Interviewer: The target is a right handed beta helix domain-containing protein from Pseudomonadota, possibly a single domain of it: MSTPITAMAKEYAVLSAGGGGITVAGADMTPGMFSGIAWSDISFVDCVFGGDGNVALAAMSGCKFMNCRFTGPDHDFGVMTAVKFMDCSSQGRSVFCGRDGSSDVLFQNCSFNGGSAAPQSFRGIGCTGEVVFRNCTGSGEVLVGGTAMSLEGCRFSDMSFAIGRRAGRGAPLAATLVIDGCQGSGLWRMVEGRMKTSHIRNSRFGRIVNDGSECAA

The starting minibinder is: SDKEEAKMLIEGFKELIKDGEITKKQVDFARERLEHFRKALPDEKELLKEFEEVLKEMEEQNS

In silico complex, binder last:
């Protein structure tokens, strides 16, 4: 069982001040209110993020999430740099900040369990750098963007890649996409923008389309 | 509430003082929050005094 963050005075003070260099273990972050601040070099272990808009950061850097559960409807960690999610799971829609500038983000052995009625189980289109998914699973639509996207050993149903520059934004140029060892049970789409480089290998798809055209896996 | 936040921060900063881990960012945050609490909790004179004392110790450690 987790402990409310509001009962963990040291951790609460560090998090509230925009701290770093600590491990937050076994915390239920739901009752916390953290807005407009930045977190750096924090490890969250066995934590639960069940709130709705209670964590709304400006930025996050060098942080790790290990065996965390994201049960709230939306999660906004701001601009993420060098952030790792390992052995994490989400229920319902999980949104990671869409702000330009996020880079060096890793999801390893994570599951994104969206509902069939929700439009997306994952949304991360603000990445302008590297985003990596390794050994992840997901249901519902997973929407991700970045200038370098890598999926290795993943099993997703519906997948959308926001490739290259988004309309009306000053995002970086064309994306590099690597898909290796993945299985897609639904529709995989490459959405708008320019793809600079793509490598798809050792993968099986129900349907894959580029700019509205169906592509053979 | 603001009152509950102030109590939690006092307790948390006391723990950080004991551990010798006060950073400049934490001092700046505590100063800003004290200013807020003076406006939001004008009748909590004992609580505000305690916060002020913790802040002074934080400033001394970070010097």
């Amino acid at each position: 069982m987790s402990t409310p963050i509001t009962a963990m005075a040291k951790e609460y003070a560090v998090l509230s001040a925009g701290g770093g260099g600590i491990t937050v273990a076994g915390a239920d972050m739901t009752p916390g209110m953290f807005s407009g601040i930045a977190w750096s070099d924090i490890s969250f272990v066995d934590c639960v993020f069940g709130g709705d808009g209670n964590v709304a950061l400006a930025a996050m850097s060098g942080c790790k999430f290990m065996n965390c559960r994201f049960t709230g409807p939306d999660h906004d960690f701001g601009v993420m740099t060098a952030v790792k999610f390992m052995d994490c799971s989400s229920q319902g829609r999980s949104v990671f900040c869409g702000r330009d500038g996020s880079s060096d983000v890793l999801f390893q052995n994570c599951s994104f369990n969206g509902g069939s009625a929700a439009p997306q189980s994952f949304r991360g289109i603000g990445c302008t750098g590297e985003v990596v998914f390794r050994n992840c699973t997901g249901s519902g639509e997973v929407l991700v963007g970045g200038t370098a996207m890598s999926l290795e050993g993943c099993r997703f149903s519906d997948m959308s890649f926001a490739i290259g520059r988004r309309a009306g934004r000053g995002a970086p140029l064309a994306a590099t996409l690597v898909i290796d060892g993945c299985q897609g049970s639904g529709l995989w789409r490459m959405v708008e923008g320019r793809m600079k480089t793509s490598h798809i290998r050792n993968s099986r798809f129900g349907r894959i389309v580029n700019d509205g055209s169906e592509c053979a896996a | 509430s603001d009152k509950e936040e102030a109590k939690m921060l006092i307790e948390g900063f006391k723990e950080l003082i004991k551990d010798g881990e006060i950073t400049k960012k934490q001092v700046d945050f505590a100063r800003e929050r004290l200013e807020h609490f003076r406006k939001a909790l004008p009748d909590e004179k004992e609580l505000l005094k305690e916060f002020e004392e913790v802040l002074k110790e934080m400033e001394e450690q970070n010097s």

Designer: Every structure and outcome here is a model's prediction, with no binding measurements behind it.

Interviewer: What happens when binder methionine 8 goes to glutamine and leucine 9 to methionine?

Designer: The candidate ranks far worse, and the model cannot place it reliably. In the binder's first helix, Met8 lies against the target's Thr6, Ala7, Ala9 and Tyr12, and Leu9 against its Tyr12 and Ala13. Polar glutamine may suit this largely nonpolar patch poorly, but either substitution could be responsible.

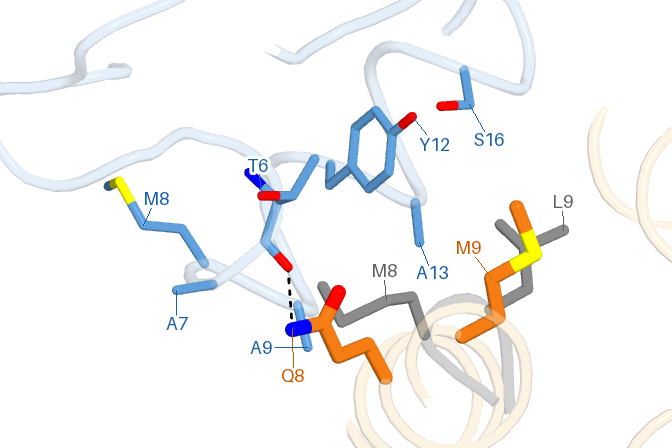
Methionine 8 to glutamine and leucine 9 to methionine near target Thr6, Ala9, Tyr12 and Ala13, with old side chains gray, new ones orange and target residues blue. Only one of the repeated predictions is pictured each time, with dashes for its possible hydrogen bonds; the discussion ignores those that don't recur across predictions.

Interviewer: And leucine 16 to phenylalanine, in the same helix?

Designer: It is predicted to bind much more weakly. Leu16 nestles against target Lys10 and Val14, whereas Phe16 yields no dependable complex. The ring is probably too bulky there.

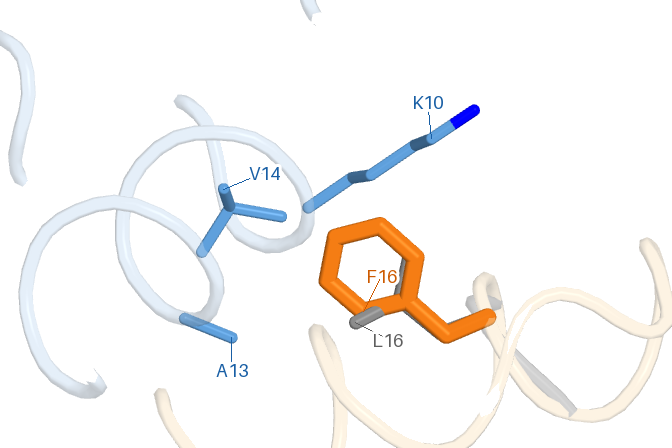
Leucine 16 to phenylalanine, overlaid beside target Lys10, Ala13 and Val14.

Interviewer: What about serine 1 to aspartate?

Designer: That ranks better and becomes the baseline. Neither residue keeps contact with the target, and binder Met8 loses touch with target Ala7, so the contacts don't explain the gain. Aspartate might stabilize the start of the first helix.

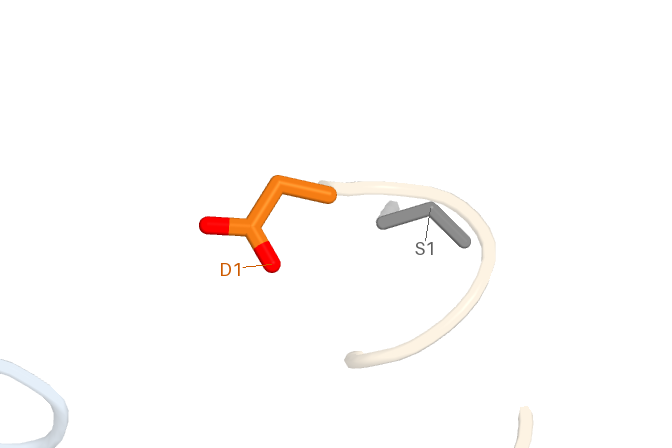
Serine 1 to aspartate, with no target residue near enough to show.

Interviewer: How do phenylalanine 13 to tyrosine and leucine 16 to isoleucine fare together?

Designer: They underperform badly in silico, leaving the binder's position uncertain. Its Phe13 rests on target Ala13, where an added hydroxyl may lack a partner, and isoleucine's earlier branch may fit target Lys10 and Val14 less well than leucine. The effects can't be separated.

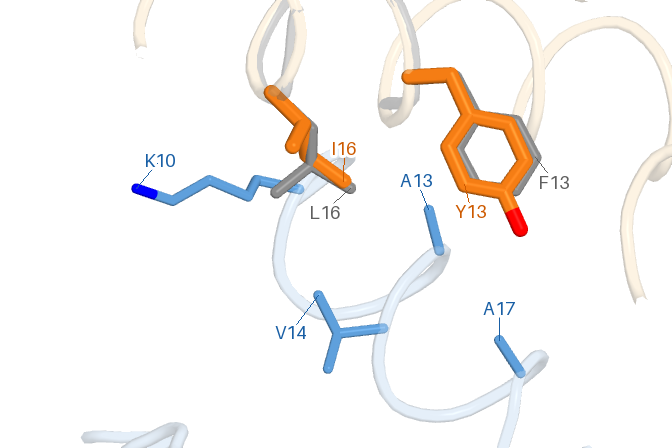
Phenylalanine 13 to tyrosine and leucine 16 to isoleucine, overlaid near target Lys10, Ala13, Val14 and Ala17.

Interviewer: Glutamate 4 to leucine, with methionine 8 to isoleucine?

Designer: This pair outperforms the baseline in silico, and both carry forward. Ile8 keeps methionine's contacts with target Thr6 and Tyr12 and also reaches Ala9. Leu4, like the glutamate before it, has no lasting contact. Snugger nonpolar packing is plausible, though neither substitution is tested alone.

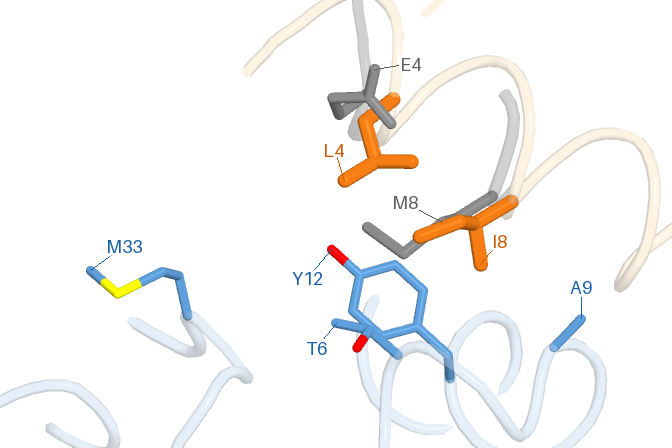
Glutamate 4 to leucine and methionine 8 to isoleucine, with target Thr6, Ala9, Tyr12 and Met33.

Interviewer: What does leucine 16 to glycine do?

Designer: It ranks far worse. With no side chain, Gly16 gives up the packing against target Lys10 and Val14, and glycine may also loosen the binder's helix.

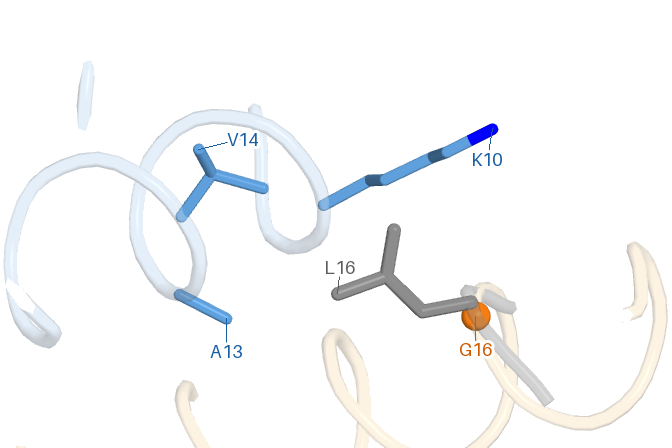
Leucine 16 to glycine beside target Lys10, Ala13 and Val14.

Interviewer: And leucine 9 to serine?

Designer: Predicted binding is much weaker, with no reliable arrangement of the two chains. Small, polar serine presumably cannot cover the target's Tyr12 and Ala13 as leucine does.

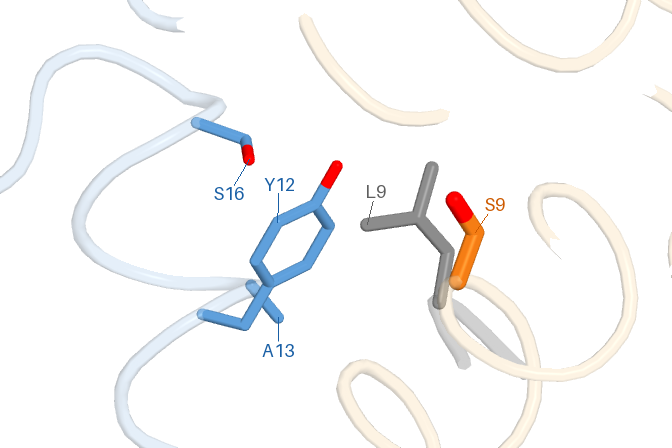
Leucine 9 to serine, overlaid near target Tyr12, Ala13 and Ser16.

Interviewer: How about leucine 16 to asparagine?

Designer: The candidate ranks far worse and finds no convincing placement. Asparagine is near leucine's size, but its amide is a poor partner for target Val14 and the hydrocarbon stem of Lys10. With phenylalanine and glycine, this suggests the site needs both the right size and a nonpolar surface.

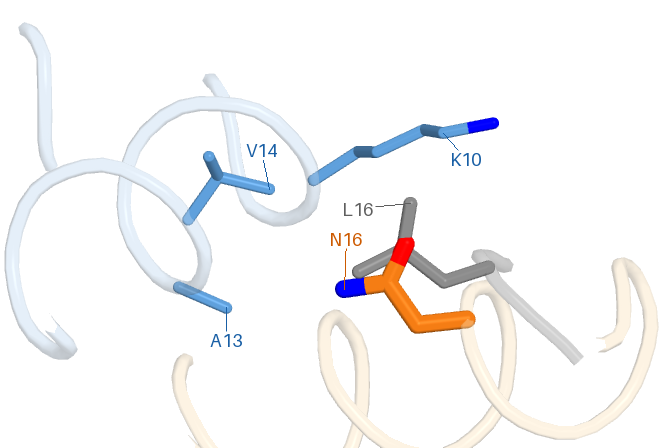
Leucine 16 to asparagine beside target Lys10, Ala13 and Val14.

Interviewer: In the second helix, what of lysine 25 to phenylalanine with phenylalanine 29 to lysine?

Designer: The swap underperforms heavily in silico, and the complex becomes uncertain. Binder Lys25 touches target Gly18 and hydrogen bonds to its backbone, which phenylalanine's ring cannot do. Binder Phe29 covers target Ser16 and Ala17, where a charge may be unwelcome. Either could matter.

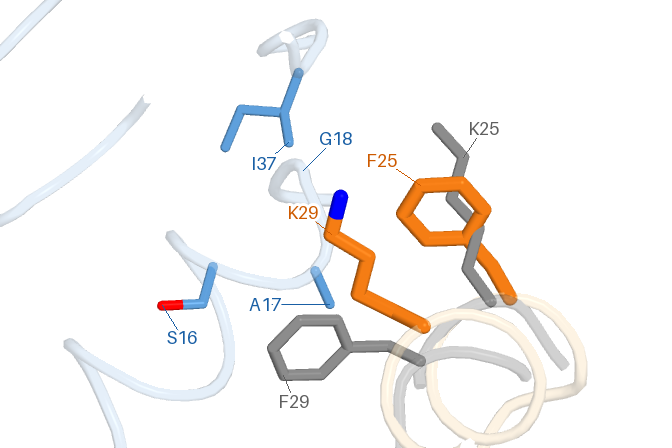
Lysine 25 to phenylalanine and phenylalanine 29 to lysine near target Ser16, Ala17 and Gly18.

Interviewer: Leucine 9 to valine, plus glutamate 21 to arginine?

Designer: Together they rank far worse, without a trustworthy complex. Valine may be too short to span target Tyr12 and Ala13. Glu21, in a binder loop, has no consistent contact at this stage, but reversing its charge could also contribute.

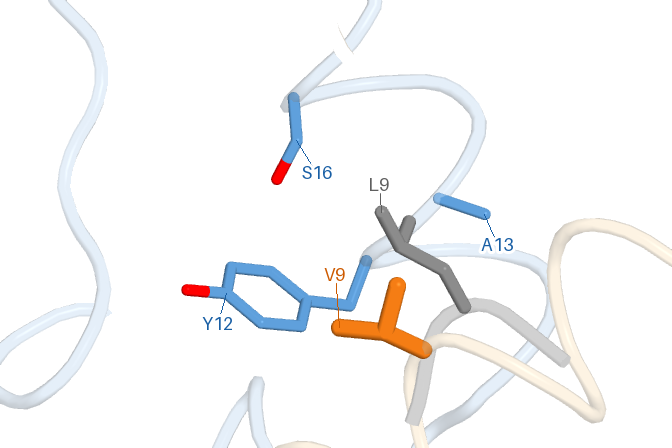
Leucine 9 to valine near target Tyr12, Ala13 and Ser16.

Interviewer: What about phenylalanine 29 to leucine?

Designer: It ranks worse. Leu29 still sits against target Ser16 and Ala17, but binder Lys25 loses its hydrogen bond to the backbone of target Gly18. A flat ring may seat the second helix better.

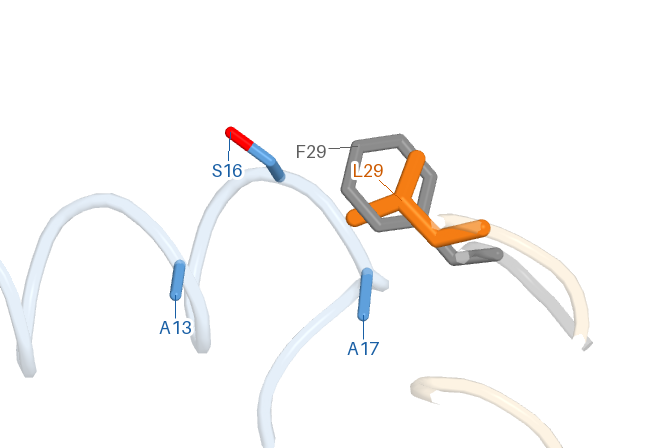
Phenylalanine 29 to leucine beside target Ala13, Ser16 and Ala17.

Interviewer: And glutamate 5 to aspartate with phenylalanine 29 to histidine?

Designer: This candidate is predicted to bind more tightly and becomes the baseline. Glu5 only grazes target Tyr12, while the shorter Asp5 hydrogen bonds to it and contacts target Met33, as binder Leu4 now does too. His29 keeps a ring against target Ser16 and Ala17 and adds hydrogen bonds to the serine's side chain and backbone. Both seem to satisfy polar groups flanking the nonpolar patch, so the credit can't be divided.

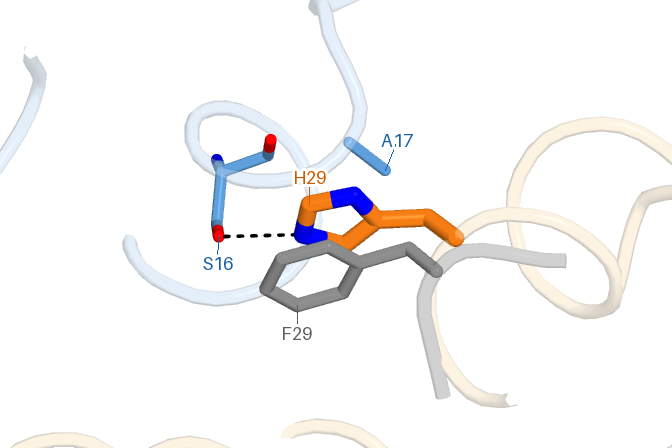
Phenylalanine 29 to histidine beside target Ser16 and Ala17.

Interviewer: How does glutamate 11 to valine compare?

Designer: It ranks about the same, so Glu11 stays. Both side chains lean on target Ala9 from the first helix, suggesting that this contact needs only a little hydrocarbon surface.

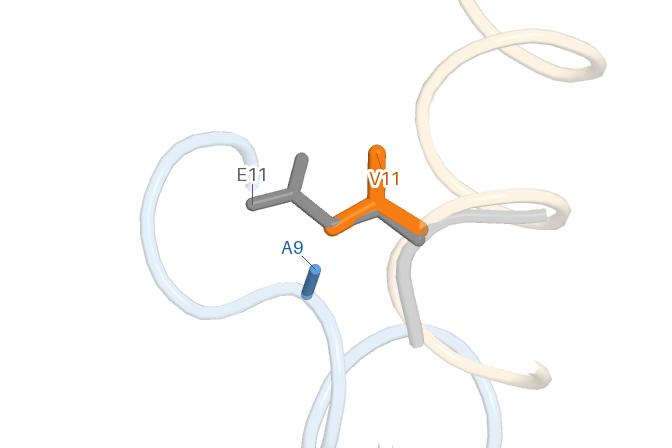
Glutamate 11 to valine beside target Ala9.

Interviewer: Glycine 12 to serine, along with aspartate 19 to glycine?

Designer: They rank far worse. The binder shifts to a different pose, with Ser12 against target Met66, and Asp19's salt bridge to target Lys10 is gone. Binder Gly12 normally just skims target Ala9, Lys10 and Ala13, so even serine may crowd it. Crowding, the lost charge or both could be the cause.

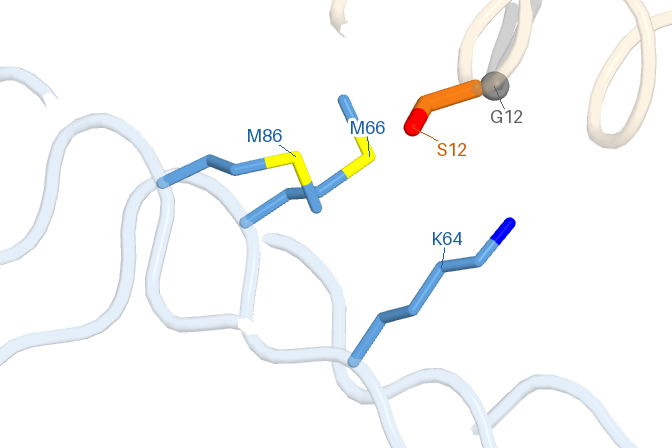
Glycine 12 to serine, superposed near target Lys64, Met66 and Met86.

Interviewer: What about aspartate 5 to histidine and isoleucine 8 to methionine?

Designer: The model predicts much weaker binding and settles on no clear complex. Histidine may not reproduce Asp5's hydrogen bond to target Tyr12, while methionine replaces Ile8's compact fit over target Thr6, Ala9 and Tyr12. Earlier baselines accommodate Met8, so histidine is the likelier cause, though it isn't isolated.

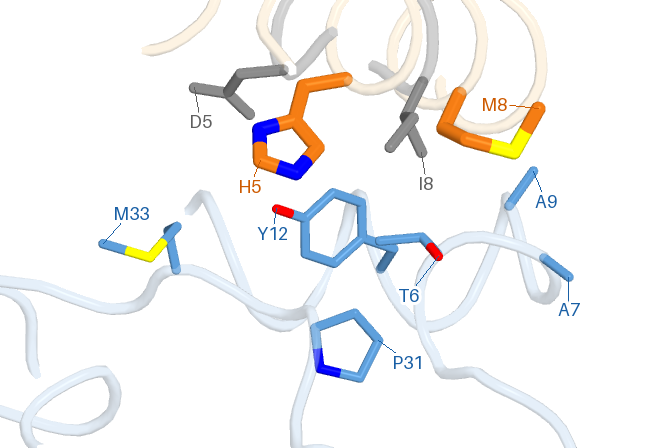
Aspartate 5 to histidine and isoleucine 8 to methionine near target Thr6, Ala9, Tyr12 and Met33.

Interviewer: And leucine 9 to methionine with glutamate 15 to lysine?

Designer: That ranks far worse. The binder relocates: Met9 meets target Met66 and Met86 instead of Tyr12 and Ala13, and Lys15 touches target Thr23 and Ala25, hydrogen bonding to the threonine's backbone. Glu15 normally lies against target Lys10, which could repel a lysine, and methionine may fit less well than leucine. New contacts alone don't make a better design.

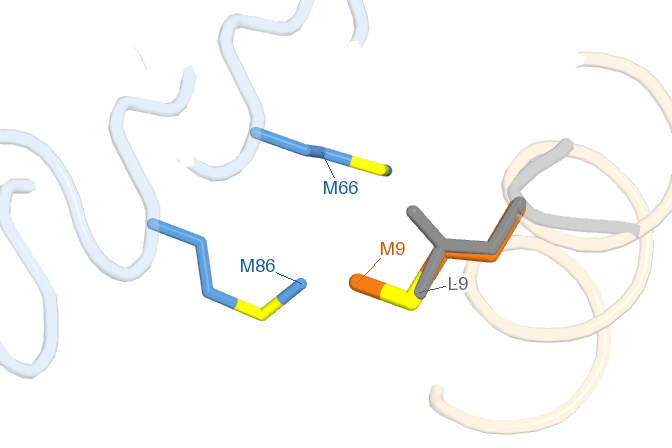
Leucine 9 to methionine, superposed near target Met66 and Met86.

Interviewer: Aspartate 5 to glycine, with phenylalanine 13 to aspartate?

Designer: In silico it underperforms by a wide margin, with no credible placement. Glycine removes the side chain that engages target Tyr12 and Met33, and aspartate puts a charge where a ring covers target Ala13. Either might be enough.

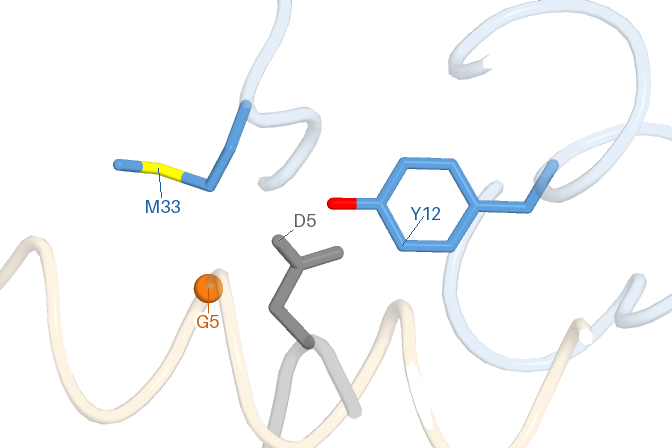
Aspartate 5 to glycine near target Tyr12 and Met33.

Interviewer: What does lysine 25 to tryptophan give?

Designer: A candidate that ranks far worse and cannot be positioned with confidence. In this baseline, Lys25 rests on target Gly18 without the earlier hydrogen bond, so tryptophan's rigid bulk against that loop is a likelier problem than a lost bond.

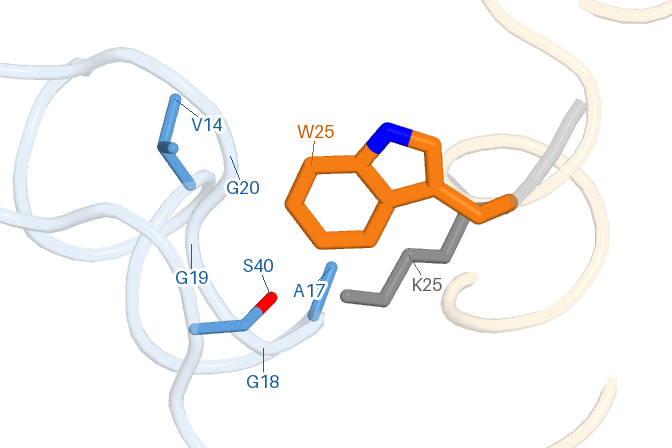
Lysine 25 to tryptophan, overlaid near target Val14, Ala17, Gly18 and Ser40.

Interviewer: Which design is best overall?

Designer: The one combining serine 1 to aspartate, glutamate 4 to leucine, glutamate 5 to aspartate, methionine 8 to isoleucine and phenylalanine 29 to histidine. It ranks far better than the start, with a confidently predicted interface: DDKLDAKILIEGFKELIKDGEITKKQVDHARERLEHFRKALPDEKELLKEFEEVLKEMEEQNS

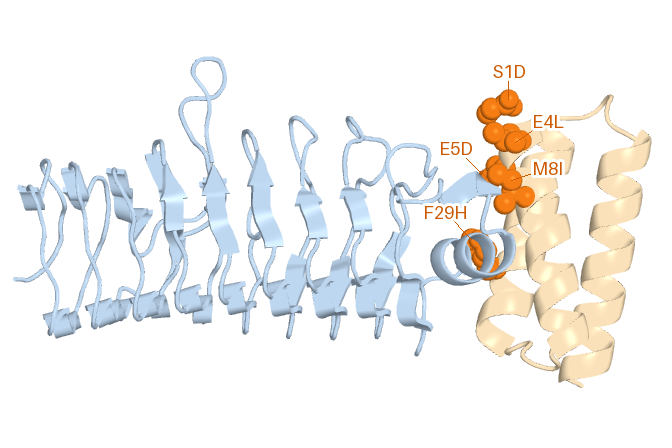
The final complex, with the target pale blue, the binder pale orange and side chains differing from the start as orange spheres.

Interviewer: So what does this target want from a binder?

Designer: The predictions favor close nonpolar packing along the target helix from Thr6 to Ala17, supplied by binder Ile8, Leu9, Phe13 and Leu16, with little Gly12 allowing a close approach. The evidence is firmest for Leu16, where larger, smaller and polar replacements all rank far worse, followed by Leu9. Position 11 accepts glutamate or valine.

Around that core, they favor binder Asp5 hydrogen bonding to target Tyr12, Leu4 against target Met33, a polar ring at position 29 for target Ser16, and slender Lys25 beside target Gly18. Acidic residues surround target Lys10 in the final model: binder Glu15 lies against it, while Asp19 and Glu21 form salt bridges. The predictions argue against polar side chains in the core, aromatic bulk at positions 16 and 25 and, less certainly because those substitutions come in pairs, removing or reversing the negative charges near target Lys10.